# Reading a nanobody interface on ribosomal protein bS6m

The surface our nanobody covers consists mainly of a helix, a short loop and the strand that follows. It belongs to small ribosomal subunit protein bS6m from leotiomyceta. Every structure and outcome here comes from computation rather than measurement.

Target: MLYELIGVVRPGRPQEVKEIVLTAGQTILRGGGVIRDIANWGVFMLPRSATRSQMRYHEGHYFVLRYDSGVDAQRSLREALRLDPRVIRSSTVKLGDGKLESLSKLGKIRWATAGKDRELM

Starting nanobody: QWQLVESGGGLVQAGGSLRLSCTASGFTSPIWAMGWYRQTAGNEREWVAWIFSDGNTNYADSVKGRFTISRDNAKNTVYLQMNSLKPEDTAVYYCAAVEYNPGSIILKTYWGQGTPVTVSS

Backbone model:
């Protein structure tokens, strides 16, 4: 099954995003899945402020992970992100019928190392 | 240009052993994980094993206790020691590597061309 995960991490600490992405990658690989790629979008204003673990956020760090896995590994990843207090939001969608050619065109985004830069593809 | 070169495949009798190797070269970012998948004609690619850059390993249930994955960091090479081989282990074995670009927080999987393994009864 091909999935797309959109993650929104609290801003200001790019090391936290790196840790979350690598942990997500490990969860996928331990389940026998495949990491296709990650699109790093950077820090954006949220459409409206969000509260996570009693902290209010007006911005979030967005990333998009595309991967193949079974249902169990996808559920494990989703649960791990739901429990992580550094993750403001996450959502996962199943893509198409799993055909790669329709989804291979996701672009690249430059990553802000200081956590303050906002870059779009 | 990046390369993943597999070697060590061949024909072996049931109960025998083979050692596969895969050398990564030409990558511009660290290799975060390396592993093996296998595929028989007309079937989906099956996960075999992963080894992460921190040395952690993980195996598919079908090969636990018979296969051992290891790495030589100095040579950027991963090995799969396959013992007690069975006819059902017959497949094309593919090396996989996950490159991690920490500056852009990108994970991407690359594949070797495959090395055939045949286990005769």
């Amino acid at each position: 099954m091909l999935y797309e995960l959109i993650g929104v991490v609290r801003p200001g600490r790019p090391q936290e995003v790196k840790e979350i992405v690598l942990t997500a990658g490990q969860t996928i690989l331990r389940g026998g899945g495949v990491i296709r790629d990650i699109a790093n979008w950077g820090v954006f204003m949220l459409p409206r402020s969000a509260t996570r673990s009693q902290m209010r956020y007006h911005e979030g760090h967005y990333f998009v992970l595309r991967y193949d896995s079974g249902v169990d590994a996808q559920r494990s990843l989703r649960e791990a992100l739901r429990l992580d207090p550094r993750v403001i939001r996450s959502s996962t969608v199943k893509l198409g019928d799993g055909k790669l050619e329709s989804l291979s065109k996701l672009g690249k985004i430059r990553w802000a190392t200081a956590g303050k830069d906002r870059e779009l593809m | 240009q990046w390369q993943l070169v597999e070697s060590g495949g061949g024909l072996v009798q049931a109960g025998g052993s083979l050692r596969l190797s895969c050398t990564a070269s030409g990558f511009t970012s660290p290799i975060w994980a390396m592993g093996w998948y296998r595929q028989t004609a007309g079937n989906e690619r099956e996960w075999v094993a992963w080894i992460f850059s921190d040395g952690n390993t993980n195996y598919a249930d079908s090969v636990k206790g018979r296969f051992t994955i290891s790495r030589d960091n100095a040579k950027n090479t991963v090995y799969l020691q396959m013992n007690s081989l069975k006819p059902e282990d017959t497949a094309v074995y593919y090396c996989a590597a996950v490159e991690y670009n920490p500056g852009s927080i990108i994970l991407k999987t690359y594949w070797g061309q495959g090395t055939p393994v045949t286990v005769s009864s």

Numbering runs sequentially along each chain, not by an antibody scheme. Each candidate is made from, and compared with, the parent sequence, meaning the best design so far.

## Candidate 1

How would K108H change the interaction with the target?

Prediction: It would strengthen it. In CDR3, binder Lys108 only grazes target Arg36, whereas histidine hydrogen-bonds to that residue's backbone. The bond may help, though the nanobody also shifts and gains backbone bonds to target Asn40 and Leu120. This becomes the parent sequence.

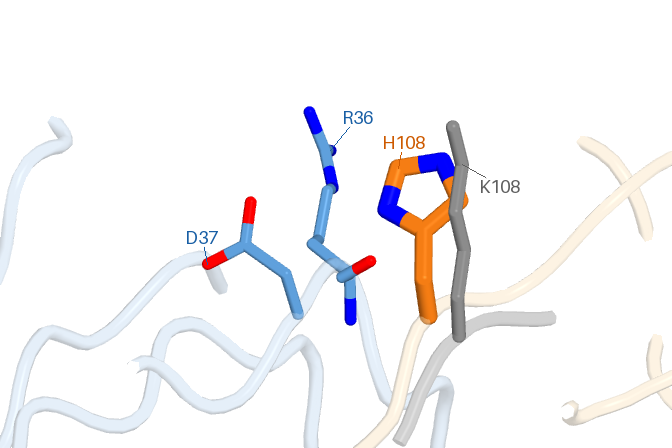
K108H beside target Arg36 and Asp37, with the old side chain gray, the new one orange and target residues blue. Throughout, dashed lines are the polar contacts of just the one model drawn; the text follows the consensus of the predictions, so the two can differ.

## Candidate 2

What does N58S do to binding?

Prediction: It impairs binding. In CDR2, the shorter serine still rests against target Arg30 but loses asparagine's hydrogen bond to its backbone, a plausible cost in this pose. We keep Asn58.

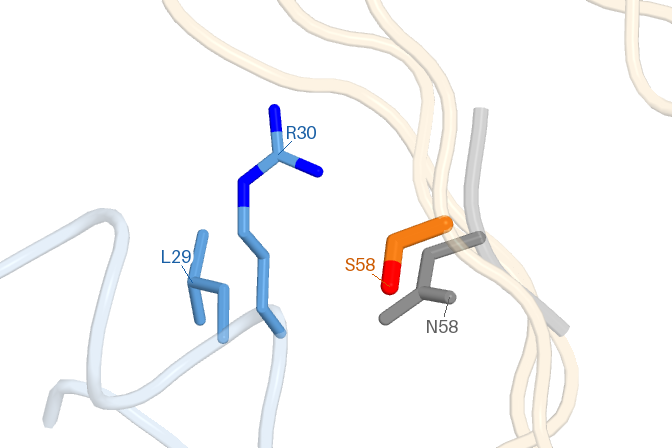
N58S with target Leu29 and Arg30.

## Candidate 3

Can you tell whether H108N improves or worsens binding?

Prediction: It worsens it. Asparagine merely brushes target Asp37, and the bond to target Arg36 disappears. The backbone bonds gained alongside histidine go too, so the cost may be spread across CDR3. His108 stays.

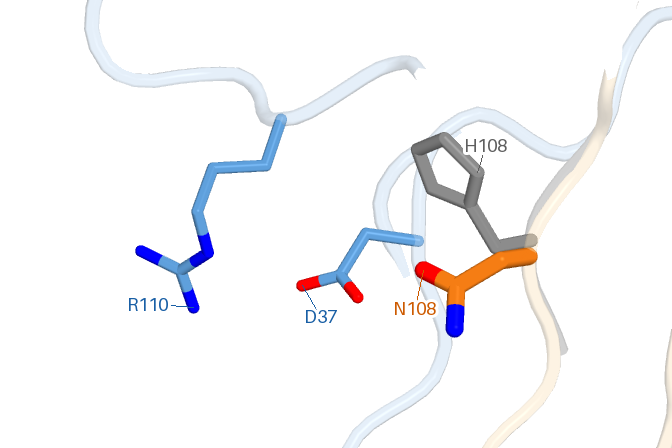
H108N near target Asp37 and Arg110, with the old binder laid onto the new pose.

## Candidate 4

Would L107M be a gain or a loss for binding?

Prediction: A loss. Methionine preserves this CDR3 position's contacts with target Ile35 and Ile38 but leaves Leu22 on the helix. The loop also loses its bond to target Leu120, so rearrangement may matter as much as the side chain. We keep Leu107.

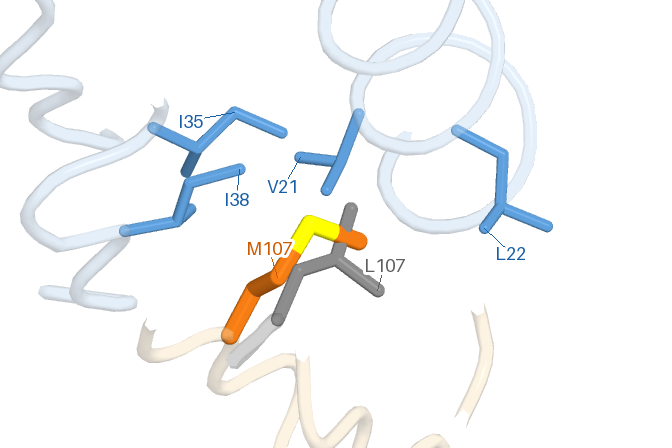
L107M among target Val21, Leu22, Ile35 and Ile38.

## Candidate 5

How would W32V alter the interaction?

Prediction: It would weaken it greatly. In CDR1, Trp32 spans target Leu22, Gly25, Gln26 and Leu29, while valine reaches only Leu22. Glycine leaves a hollow on a helix, which a broad ring probably covers far better. Trp32 stays.

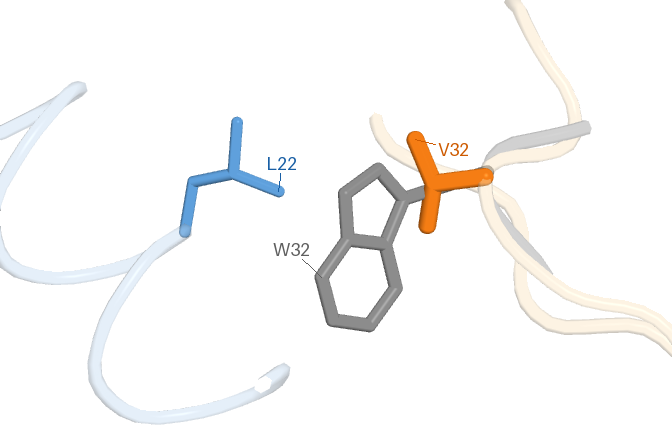
W32V beside target Leu22, with the old binder overlaid on the new pose.

## Candidate 6

What effect does I106T have on binding?

Prediction: It enhances binding. In CDR3, Ile106 contacts target Val21, Ile38, Ala39, Asn40 and Leu120, whereas threonine only skims the strand and gives up a backbone bond to Ile38. Those losses do not explain the gain, though binder Ile105 now settles against target Val17 and Lys18, perhaps a better seat. We carry Thr106 forward.

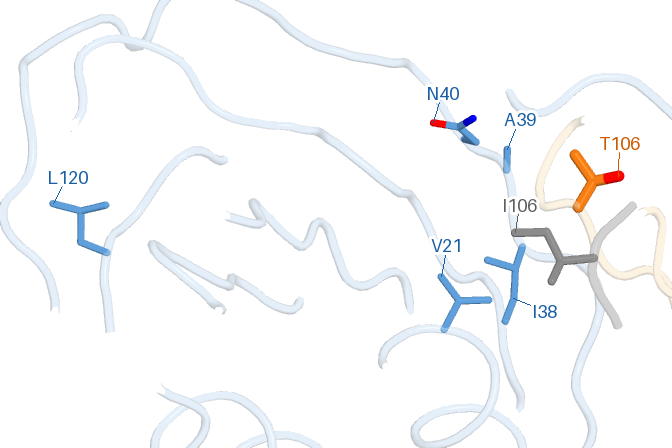
I106T with target Val21, Ile38, Ala39, Asn40 and Leu120.

## Candidate 7

Does N56S/N58S/L107M improve or worsen binding?

Prediction: It improves it. Binder Asn56 has no lasting contact, but Ser56 and the neighboring Thr57 backbone both hydrogen-bond to target Arg30. Binder position 58 hardly meets that arginine before or after, and Met107 trades target Leu22 for Ile35.

Two of these changes hurt singly in an earlier parent sequence, which makes Ser56 a tempting explanation, but nothing isolates it. All three are carried forward.

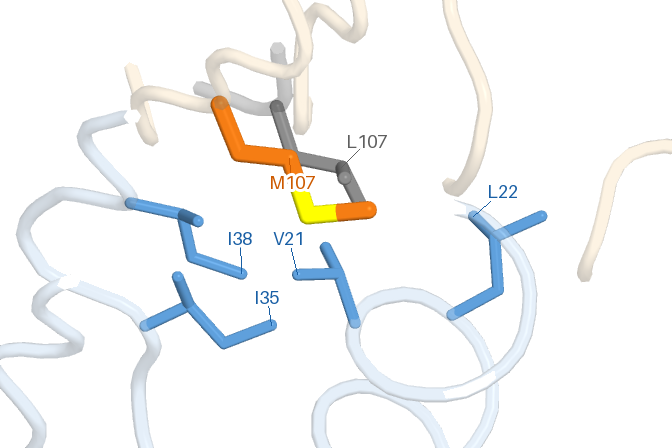
L107M beside target Val21, Leu22, Ile35 and Ile38.

## Candidate 8

Is S58L/S104R/Y110K a gain or a loss?

Prediction: A loss. Leu58 leans on target Arg30, Arg104 keeps the backbone bond to target Asn40, and Lys110 drops tyrosine's faint contact with target Lys108. Binder Phe52, Ser56 and Thr57 all lose their hold on Arg30, which may be the real cost. The parent sequence stands.

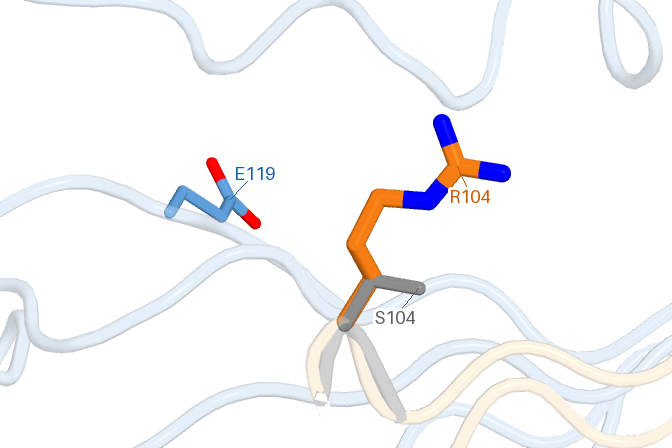
S104R with target Glu119.

## Candidate 9

How would W50L/S58G/I105V change the interaction?

Prediction: It likely wouldn't change it. Leucine takes over tryptophan's contact with target Leu29, and glycine, like serine, only grazes target Arg30. Val105 loses target Val17 but retains Lys18, Val21 and Asn40. Smaller side chains seem adequate here, but none is adopted.

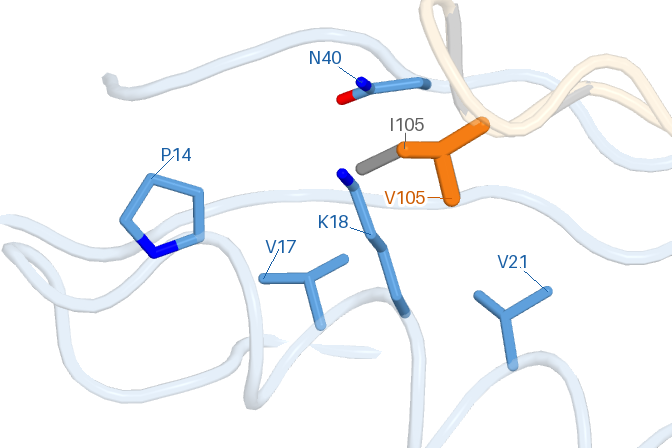
I105V among target Pro14, Val17, Lys18, Val21 and Asn40.

## Candidate 10

What does H108K do to binding in the present parent sequence?

Prediction: It leaves binding about the same. Lysine gives up histidine's bond to target Arg36 and its contact with the target's own Lys108. Binder Tyr37 gains a bond to the backbone of target Gly32, possibly compensating. Histidine's advantage apparently depends on its surroundings. We retain His108.

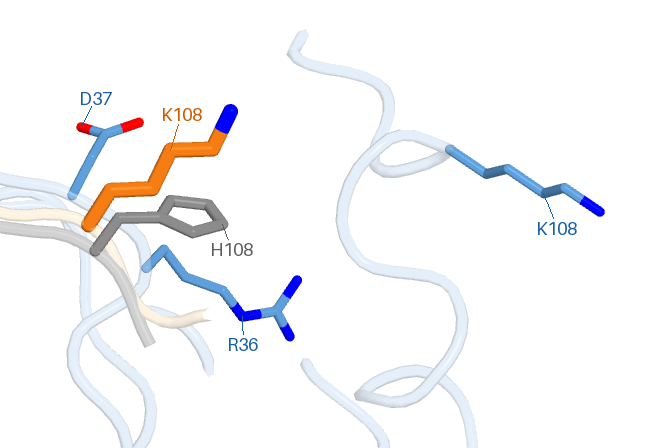
H108K near target Arg36, Asp37 and Lys108.

## Candidate 11

Can you tell whether Y100F/S104P/T106I helps or harms binding?

Prediction: It harms it. Phe100 adds target Lys18 to tyrosine's Leu22 contact, Pro104 still bonds through its backbone to target Asn40, and Ile106 regains its extensive packing. The contacts alone do not explain the decline, although it agrees with the earlier preference for Thr106. We keep the parent sequence.

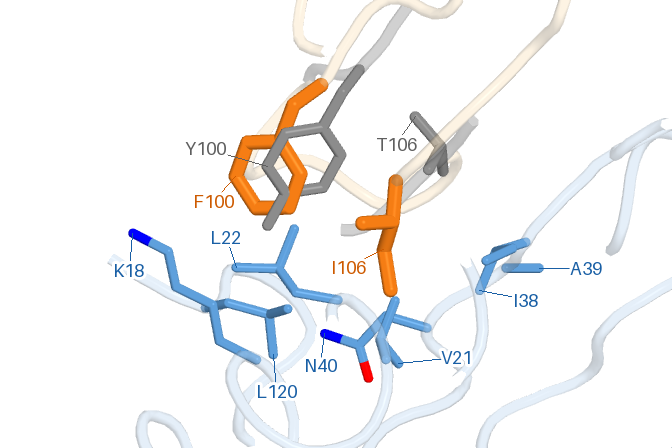
T106I and Y100F with target Lys18, Val21, Leu22, Ile38, Ala39, Asn40 and Leu120.

## Candidate 12

Would M107V be a gain or a loss?

Prediction: A loss. Valine keeps the contacts with target Ile35 and Ile38, yet binder Phe52 leaves target Gln26 and binder Thr57 loses its bond to target Arg30. Perhaps a short, branched side chain fills this hydrophobic site less well. Met107 stays.

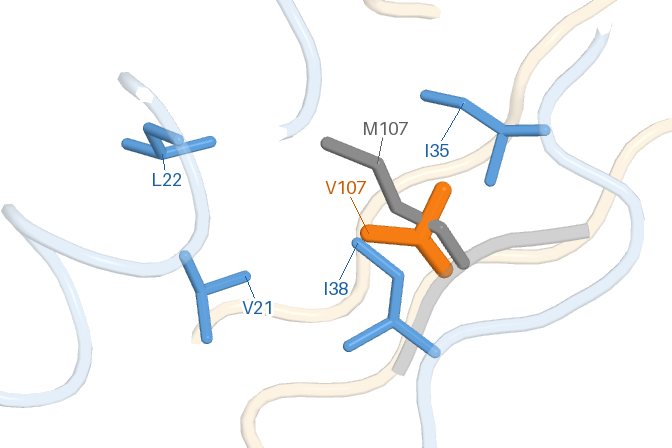
M107V among target Val21, Leu22, Ile35 and Ile38.

## Candidate 13

How would S58A affect the interaction?

Prediction: It would probably make no difference. Alanine sits more closely against target Arg30, as does binder Trp47. Serine makes no hydrogen bond to the target here, so its hydroxyl seems dispensable. The parent sequence stands.

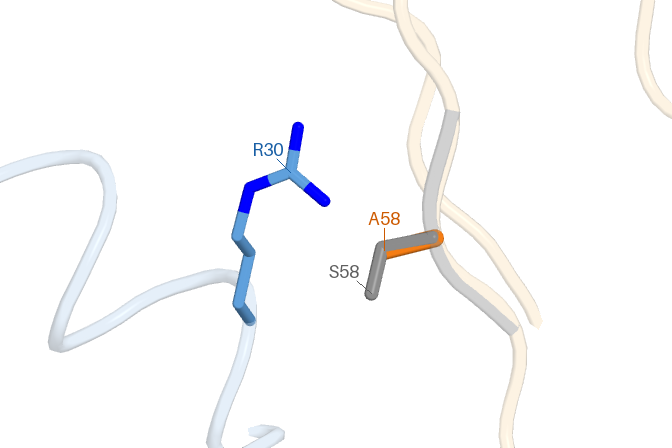
S58A beside target Arg30, with the old binder superimposed on the new pose.

## Candidate 14

What does S104N do to binding?

Prediction: It leaves binding essentially unchanged. This CDR3 position bonds to target Asn40 through its backbone, which either residue can supply. We keep Ser104.

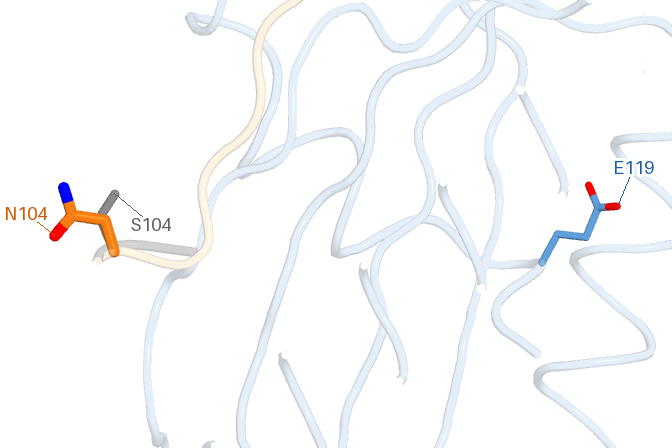
S104N with target Glu119.

## Candidate 15

Does W32F/M107L/H108K improve or worsen binding?

Prediction: It worsens it. Phe32 no longer covers target Gly25, and binder Lys108 loses histidine's contacts, although Leu107 adds target Val21. Since H108K alone looks neutral in this parent sequence, suspicion falls on the other changes or their combination. None is kept.

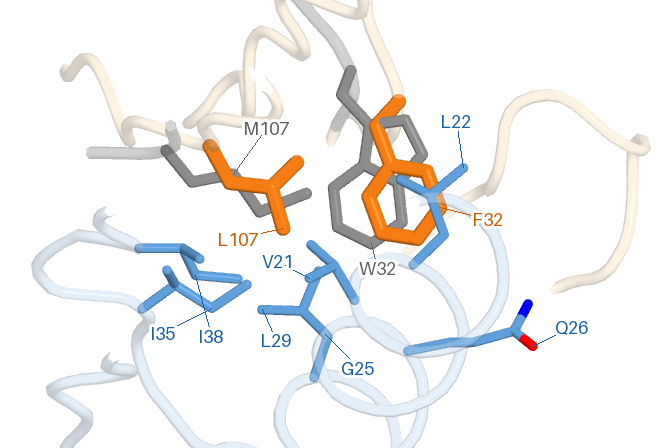
M107L and W32F with target Val21, Leu22, Gly25, Gln26, Leu29, Ile35 and Ile38.

## Candidate 16

Would I105Y/T106A/T109N count as a gain or a loss?

Prediction: A large loss. Tyr105 bonds to the backbone of target Pro14 but abandons Val21, and Ala106, like threonine, scarcely meets the strand. Asn109 touches target Val34 but lacks threonine's bond to the Ile35 backbone. Added bulk and the lost bond could both contribute. The parent sequence stands.

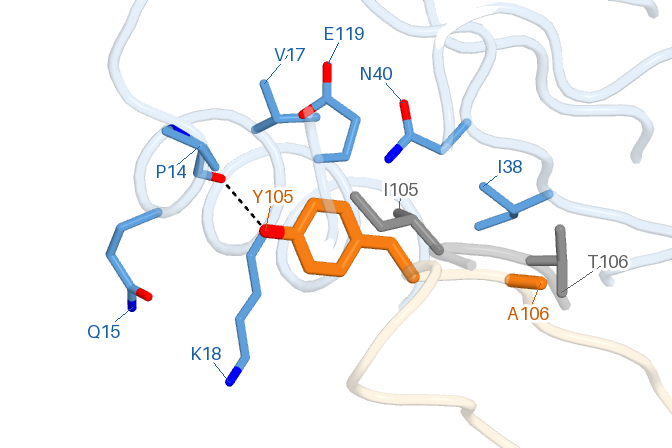
I105Y and T106A with target residues including Pro14, Val17, Lys18, Ile38 and Asn40.

## Candidate 17

How would W32N/Y100G/I105L change the interaction?

Prediction: It would weaken it severely. The complex cannot be modelled reliably, so we have no new contacts to read. All three original residues lie against the target helix, and removing both aromatic rings from target Leu22 plausibly undermines the interface. These changes are dropped.

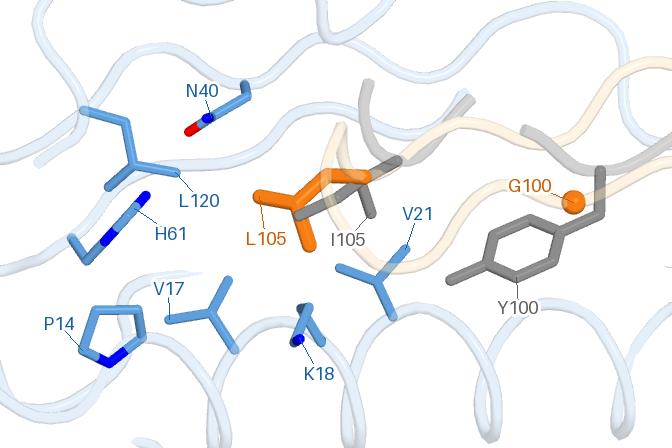
I105L and Y100G with target residues including Pro14, Val17, Lys18, Val21 and Asn40.

## What does this target want?

The best design is candidate 7, carrying N56S/N58S/I106T/L107M/K108H. It is predicted to bind far better than the start, with a confidently modelled interface.

Final nanobody: QWQLVESGGGLVQAGGSLRLSCTASGFTSPIWAMGWYRQTAGNEREWVAWIFSDGSTSYADSVKGRFTISRDNAKNTVYLQMNSLKPEDTAVYYCAAVEYNPGSITMHTYWGQGTPVTVSS

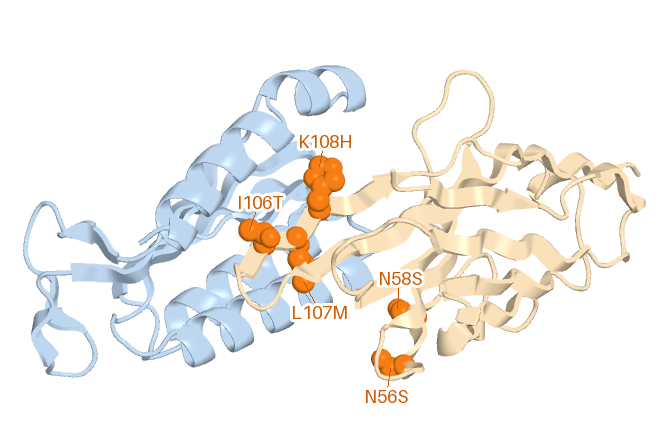
The whole final complex, with the target pale blue, the binder pale orange and side chains that differ from the start as orange spheres.

On the target helix, the predictions favor broad hydrophobic cover. Binder Trp32 lies over target Gly25, flanked by binder Tyr100 on Leu22 and binder Trp50 and Phe52 on Leu29. An aliphatic side chain at binder position 105 meets target Lys18 and Val21. At the helix end, small polar Ser56 and the Thr57 backbone of the binder hold target Arg30.

Along the target strand, they favor a long hydrophobic side chain at binder position 107, with methionine in the best design, and threonine over isoleucine at 106. Binder His108 and Thr109 hydrogen-bond to the strand's backbone. Once the rest is in place, binder positions 58 and 104 tolerate some small substitutes.

The predictions argue against shrinking binder Trp32, placing valine at 107 or asparagine at 108, and combining changes that break the bonds to target Arg30 or Ile35. They also warn against choosing a side chain simply because it touches more of the target.